Scientist: How does a small helical binder grip a site where exposed hydrophobic side chains lie among charges of both signs? That is the problem on the acyl-CoA reductase LuxC from Gammaproteobacteria.

The target sequence is: MKNSLQTRVNKIKLCLTTLREANWSFSEDENTQQFCLSRLERLTENQLLEQKIHRELGGKYWHAPKRLLIIVSEKDPLGTLEALCAAYLIGSKIRLKARISINYLQQVKRILSLDDEECEIIDWQSHLQNDQQILSGVDTVLLAGGEALIQHYRQITPPHIKLVELGPKISGMAIIGKQLPAIELILYDIALFHQQVCSSPRFILLDNPLAAEALYHQLITTLDHLPILSDNLRLQGISQFREHRFTYSLSAPDKPSVYSEKTGWGVTYQTEFAPQAWLTQGFQLVVAPIEDSLKQAQTLWPGRLQTLGYFGDLDSLSLQQYSFTRYCPIGRMHQRPIHAPHDGFFMLSALVNFISKEENGDK

The starting minibinder, 79 residues long, is: SSRIQLIFKQMADVLKDAQDPQLKRLRRILLEVVAAGENADPRKVDEVEALLERMIADPKFAKYTRLFKLLLPFTRENQ

Computed backbone of the complex, before any changes:
Amino acid sequence: MKNSLQTRVNKIKLCLTTLREANWSFSEDENTQQFCLSRLERLTENQLLEQKIHRELGGKYWHAPKRLLIIVSEKDPLGTLEALCAAYLIGSKIRLKARISINYLQQVKRILSLDDEECEIIDWQSHLQNDQQILSGVDTVLLAGGEALIQHYRQITPPHIKLVELGPKISGMAIIGKQLPAIELILYDIALFHQQVCSSPRFILLDNPLAAEALYHQLITTLDHLPILSDNLRLQGISQFREHRFTYSLSAPDKPSVYSEKTGWGVTYQTEFAPQAWLTQGFQLVVAPIEDSLKQAQTLWPGRLQTLGYFGDLDSLSLQQYSFTRYCPIGRMHQRPIHAPHDGFFMLSALVNFISKEENGDK
Amino acid sequence: SSRIQLIFKQMADVLKDAQDPQLKRLRRILLEVVAAGENADPRKVDEVEALLERMIADPKFAKYTRLFKLLLPFTRENQ
Repeated sequence: MKNSLQTRVNKIKLCLTTLREANWSFSEDENTQQFCLSRLERLTENQLLEQKIHRELGGKYWHAPKRLLIIVSEKDPLGTLEALCAAYLIGSKIRLKARISINYLQQVKRILSLDDEECEIIDWQSHLQNDQQILSGVDTVLLAGGEALIQHYRQITPPHIKLVELGPKISGMAIIGKQLPAIELILYDIALFHQQVCSSPRFILLDNPLAAEALYHQLITTLDHLPILSDNLRLQGISQFREHRFTYSLSAPDKPSVYSEKTGWGVTYQTEFAPQAWLTQGFQLVVAPIEDSLKQAQTLWPGRLQTLGYFGDLDSLSLQQYSFTRYCPIGRMHQRPIHAPHDGFFMLSALVNFISKEENGDK
Repeated sequence: SSRIQLIFKQMADVLKDAQDPQLKRLRRILLEVVAAGENADPRKVDEVEALLERMIADPKFAKYTRLFKLLLPFTRENQ
């Protein structure tokens, strides 16, 4: 069979290598660009794709959806690539909604040698498409996006169409003990993708007040140099930090929030999460026993915690009590291994239907 | 008094980019009280209270209603 699973893996590796060797432009931000190119290389290394396939599908009978609808966030161009590659690997026909990434996805489609029947890219801005047309002939929907998108498709999708959902997620950091990681590691994880993706940290938990005070002062010196994605995001950040300073002052604060009017980035310092627990372009320093803070985070964001970047003794925590699905060192929050679970499940396994082939003598 | 001046200054910062004439007026009076310090005219604080009560009741300012309700008690502590 010409389209064996290994043949499809080899085509994906060719696609990733072609994009990397062409120095495809993923971002104007140099650090983000180098991350994207490095990730293309990592995806082809050490038989990681083969290991993913073996772990998720090996030794099993399964069939893919005939047609898979993909609706995923375009803020991370590697996310759209990974979703398309997952569908290609399992052999599904692809229908993909895009707004920003149309030209990029057409290039990927061409490299994979997919015709319009095999891969249909639909422009969100086209008035010719509606929800009934986009679901026509679809067996499974892969959704990644905000609450409103998820709720919409839950309401309109017939019961015979499977939904695989990657809802909005929140990540954070924990620094356990007296020592701090190099600040460059903290800033790398925050600044990459302008803090706009699910693996971006939104808070830093600390259990040592001296370490927390040192970090607070170090972060303040960095705010004017953090990247600006857009003027609208800068103004939203400024407005948010002004409101935070006002409400936090009502409780007689020990240390005020500090923000940059130049960039809209800021930092807060408190002993529990503030009423505005979600901050855009910045993060909360929460200074309390780590497990108290983790319990509070779980209450604030039920079912939405993704990655905890740590520094210090992770084994001191009762990890199974918390709904985080990934623990990694600070500085590596965006480097989820391709063969690791994604948000607590395995993507290829979630997209296929397994077949139980039962024989005489099976118990 | 110094706590009230801090709180008024920070509310004025919240309103810094507001375009509505009534929000601009509120901001101006808040800053006048801050600038006067110990010598603040009690009538200006009364004016802040009256503006806040009207704006809390007005759906036009719903974006600020929670914050205005938090500010309102501080206008009454100095009466």

Colleague: The binder's helices 1 and 4 meet a target helix bearing Phe246 and Leu250, with the target's Arg242, Glu243, Arg245 and Glu261 nearby. Every structure and outcome here is computed, not measured.

Scientist: What does M11N do in helix 1?

Colleague: It is predicted to weaken binding. The binder's Met11 rests against target Phe246, and the mutant cannot be placed reliably. A short, polar amide is probably a poor partner for that ring. The starting design remains the running best.

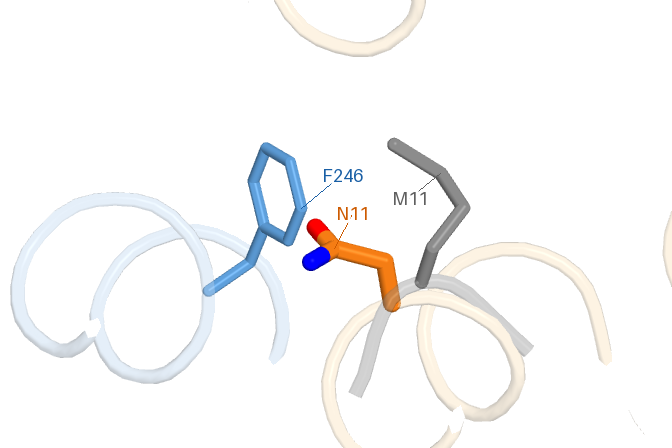
M11N is overlaid on the earlier pose, with the old side chain gray, the new one orange and target Phe246 blue. Each close-up shows one of several predicted models, with close polar atoms joined by dashes; some don't hold up in repeat predictions, and the text doesn't count them.

Scientist: And R3M with L6I, early in that helix?

Colleague: The pair underperforms in silico and is dropped. The binder's Arg3 hydrogen-bonds to the backbone of target Leu250, while its Leu6 only grazes target Ser249. The mutant's pose is uncertain. Methionine's side chain cannot donate that bond, a plausible cost, though neither mutation is isolated.

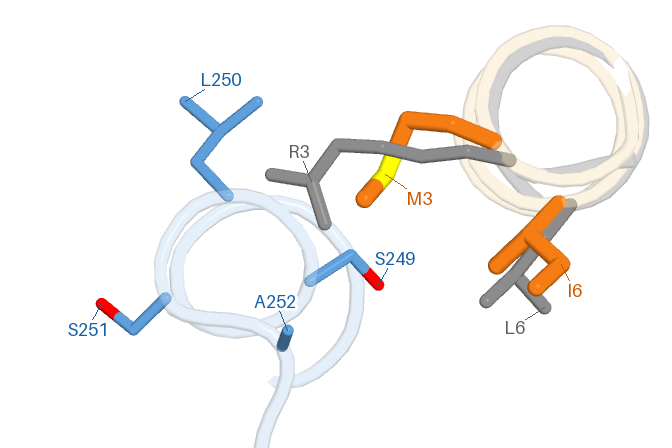
R3M and L6I are shown with target Ser249, Leu250, Ser251 and Ala252.

Scientist: What about L70K in helix 4?

Colleague: The modelled interface improves, making this the running best. Like leucine, lysine lies against target Phe246 and Leu250, presumably through its hydrocarbon stem. These unchanged partners do not explain the gain.

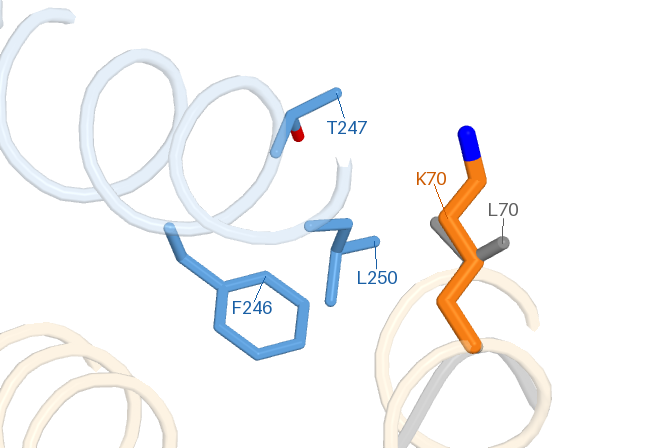
L70K appears beside target Phe246, Thr247 and Leu250.

Scientist: Suppose K16F in helix 1 comes with L67Y in helix 4?

Colleague: Predicted binding is weaker, so neither stays. Phenylalanine keeps lysine's contact with target Arg242 but loses its salt bridge to target Glu261, and binder Asp17 stops pairing with Arg242. Tyrosine retains leucine's packing against target Glu243 and Phe246 and adds a hydrogen bond to Glu243. The binder's Gln10 and Val14 gain contacts too, but the lost charge pairs may outweigh these additions.

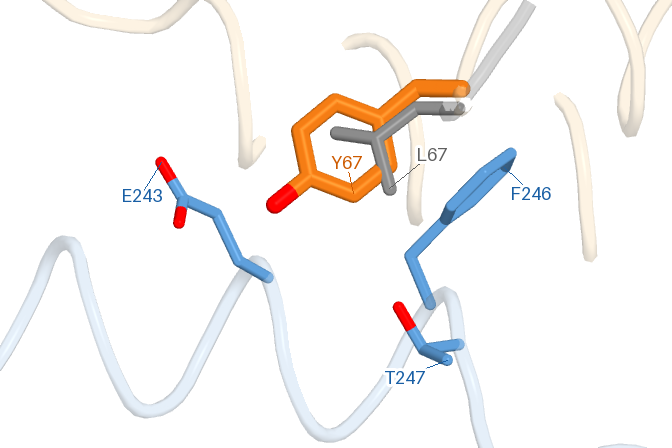
L67Y is drawn with target Glu243, Phe246 and Thr247.

Scientist: How does L67I fare alone?

Colleague: The modelled interface deteriorates, and leucine stays. Isoleucine touches target Phe246 but no longer Glu243, which gains a salt bridge to binder Arg66. Branching nearer the backbone may prevent it from spanning both target residues.

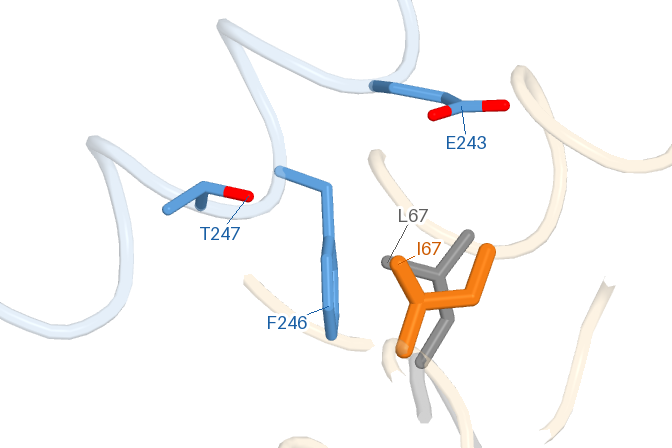
L67I is seen near target Glu243, Phe246 and Thr247.

Scientist: And K70R, which keeps the charge?

Colleague: Predicted binding is about the same, so the running best keeps lysine. Arginine still meets target Phe246, but exchanges contact with target Leu250 for packing and a backbone hydrogen bond at Thr247 on the same helix. The trade appears even.

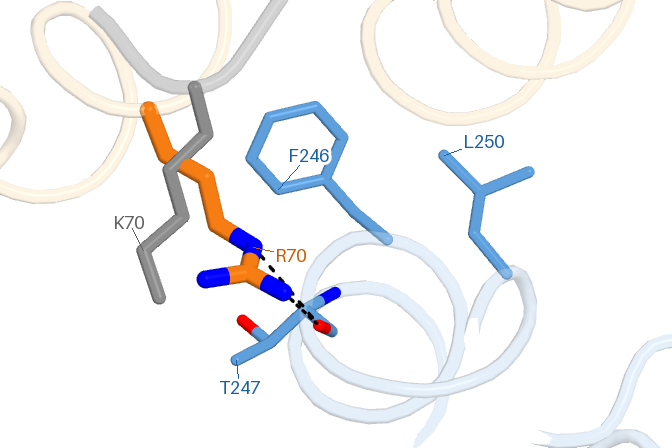
K70R is shown alongside target Phe246, Thr247 and Leu250.

Scientist: Back in helix 1, what does M11V do?

Colleague: It underperforms badly in silico and is discarded. Methionine reaches target Phe246, whereas the valine mutant has no dependable pose. Hydrophobicity alone seems insufficient: both valine and asparagine lack methionine's length and flexibility.

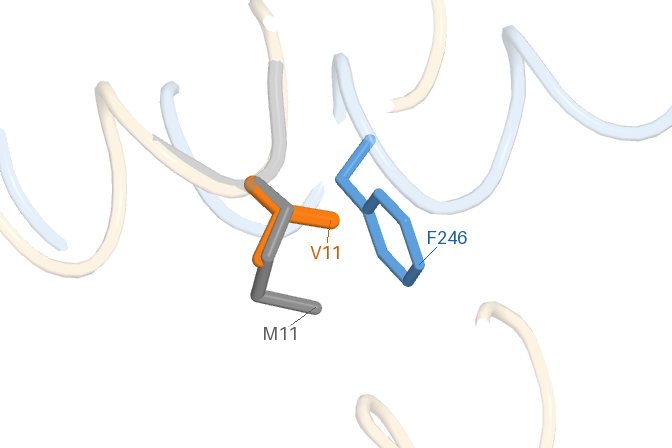
M11V is superimposed on the earlier pose beside target Phe246.

Scientist: What happens with K16L plus L71D?

Colleague: Predicted binding is far weaker, and both are left behind. Binder Lys16 pairs with target Glu261, and binder Leu71, in helix 4, leans on target Phe246. No trustworthy pose emerges for the mutant. Leucine cannot form the salt bridge, and aspartate would put a charge beside a nonpolar ring, so either could be responsible.

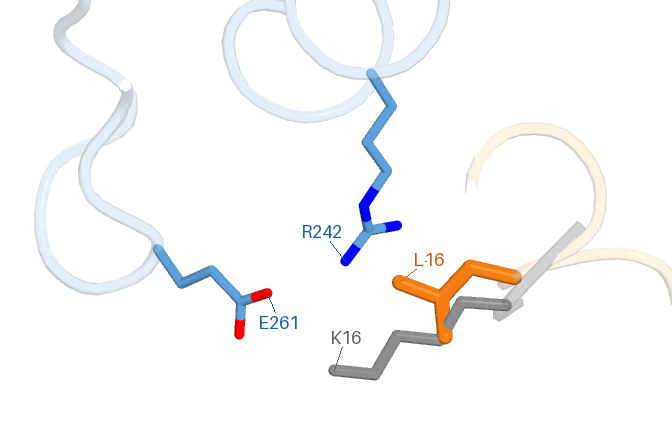
K16L is laid onto the earlier pose with target Arg242 and Glu261.

Scientist: How about Q10E with K16R, both in helix 1?

Colleague: This mutant outperforms the running best in silico and replaces it. Glutamate preserves glutamine's packing against target Arg245 and Phe246 and adds a salt bridge to Arg245. Arginine behaves like the lysine it replaces, pairing with target Glu261 while lying against the like-charged target Arg242. The new bridge is a tempting explanation, but the contributions cannot be separated.

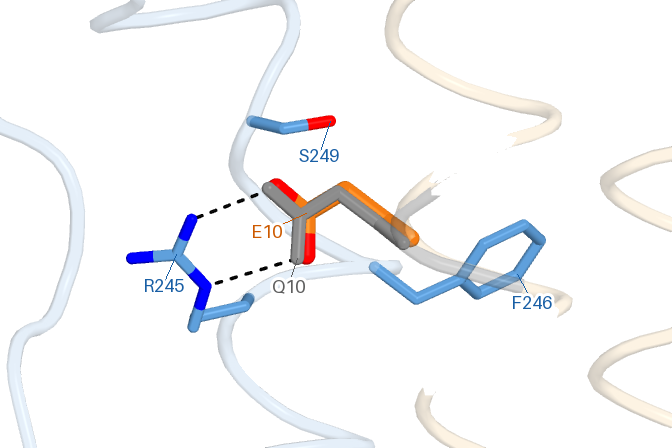
Q10E appears with target Arg245, Phe246 and Ser249.

Scientist: What if I7V in helix 1 accompanies K70L, restoring the original leucine?

Colleague: Together they are predicted to strengthen binding, and both enter the running best. Valine keeps isoleucine's contacts with target Phe246 and Leu250 and adds Ser249. Binder Lys70, by now against target Phe246 and Thr247, gives way to a leucine against Phe246 and Leu250. The binder's Arg3 regains its backbone hydrogen bond, and its Glu10 also reaches Ser249. Perhaps helix 1 settles closer. Since lysine wins the earlier comparison at position 70, this is no proof that leucine is better there.

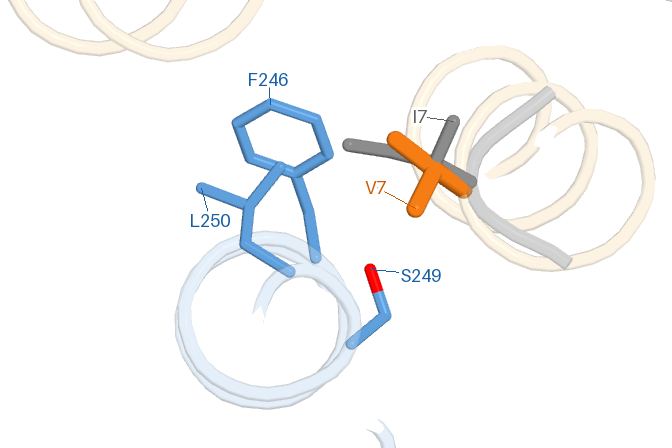
I7V is drawn beside target Phe246, Ser249 and Leu250.

Scientist: And removing a charge with R16Q?

Colleague: The modelled interface holds roughly level, and arginine is retained. Glutamine still touches target Arg242, but the bridge to target Glu261 goes, as does binder Asp13's contact with Arg242. Relief from repulsion between the arginines may offset those losses.

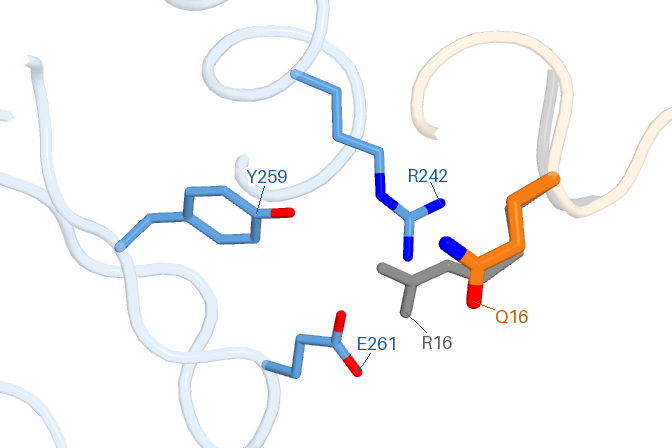
R16Q is shown with target Arg242, Tyr259 and Glu261.

Scientist: What comes of E10L together with F74V in helix 4?

Colleague: They are predicted to weaken binding and are not kept. Leucine still lies against target Arg245 and Phe246, but without glutamate's salt bridge, and binder positions 6, 7 and 10 lose their packing on target Ser249. Valine scarcely reaches target Leu250, which phenylalanine rests against. Lost charge pairing and thinner packing could both matter.

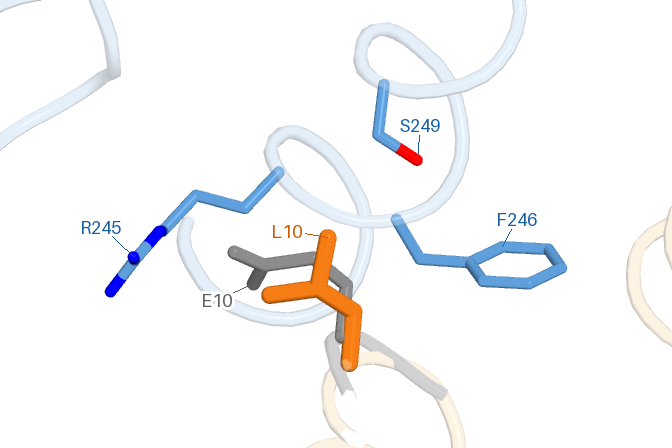
E10L is seen with target Arg245, Phe246 and Ser249.

Scientist: And D17E, in the loop after helix 1, with L70G?

Colleague: The modelled interface deteriorates sharply, leaving the running best unchanged. Binder Asp17 pairs with target Arg242, and binder Leu70 covers target Phe246 and Leu250. The mutant's placement is unresolved. Glycine removes the hydrocarbon that leucine, lysine and arginine all offer and may loosen the helix, while the longer glutamate could misplace its charge.

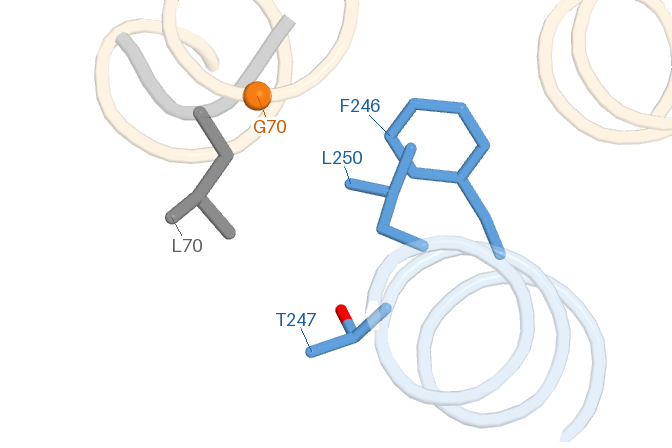
L70G is pictured near target Phe246, Thr247 and Leu250.

Scientist: What does M11F do when combined with D17S?

Colleague: The mutant underperforms in silico by a wide margin and is set aside. Phenylalanine contacts target Phe246, as methionine does. Serine loses aspartate's bridge to target Arg242 and finds no lasting partner, and binder Asp13 also leaves Arg242. That may account for the decline, although a poor fit of the rigid ring cannot be excluded.

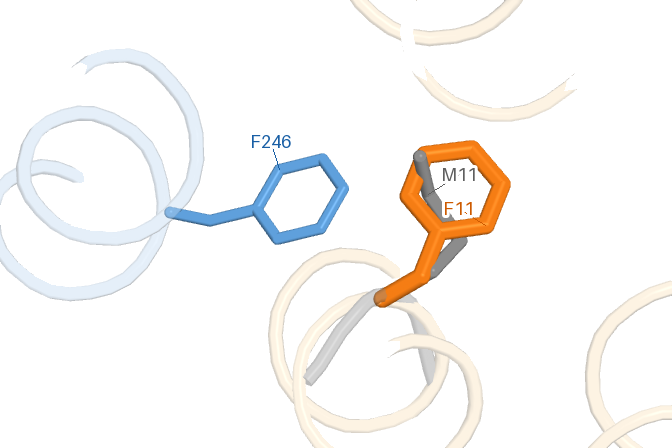
M11F is shown by target Phe246, with the old binder laid onto the new pose.

Scientist: Which design is best overall?

Colleague: The one carrying I7V, Q10E and K16R, with position 70 back at leucine. Its predicted binding is far stronger than the starting design's, and its interface is modelled with confidence.

Its sequence is: SSRIQLVFKEMADVLRDAQDPQLKRLRRILLEVVAAGENADPRKVDEVEALLERMIADPKFAKYTRLFKLLLPFTRENQ

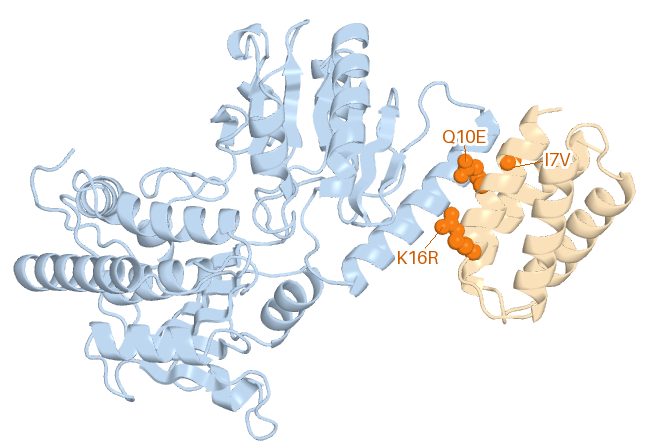
The whole final complex shows the target in pale blue and the binder in pale orange, with side chains that differ from the start as orange spheres.

Scientist: So what does this target want from a binder?

Colleague: The predictions favor a nonpolar cover over target Phe246 and Leu250, supplied by the binder's Val7, Met11, Leu67, Leu70, Leu71 and Phe74. Single mutations support long, flexible methionine at 11 and leucine over isoleucine at 67. Position 70 also accommodates lysine or arginine.

Around that cover, they favor complementary polar groups: binder Glu10 for target Arg245, binder Asp17 for target Arg242, and binder Arg3 for the backbone of target Leu250, although this evidence comes from paired mutations. Binder Arg66 also pairs with target Glu243. Position 16 takes arginine or glutamine about equally, while the mutants with a hydrophobic residue there, each carrying another mutation, do worse.

The predictions argue against shortening Met11 and, less directly, against stripping side-chain bulk from 70 or 74, placing an acid at 71, or giving up the acidic partners of the target's arginines.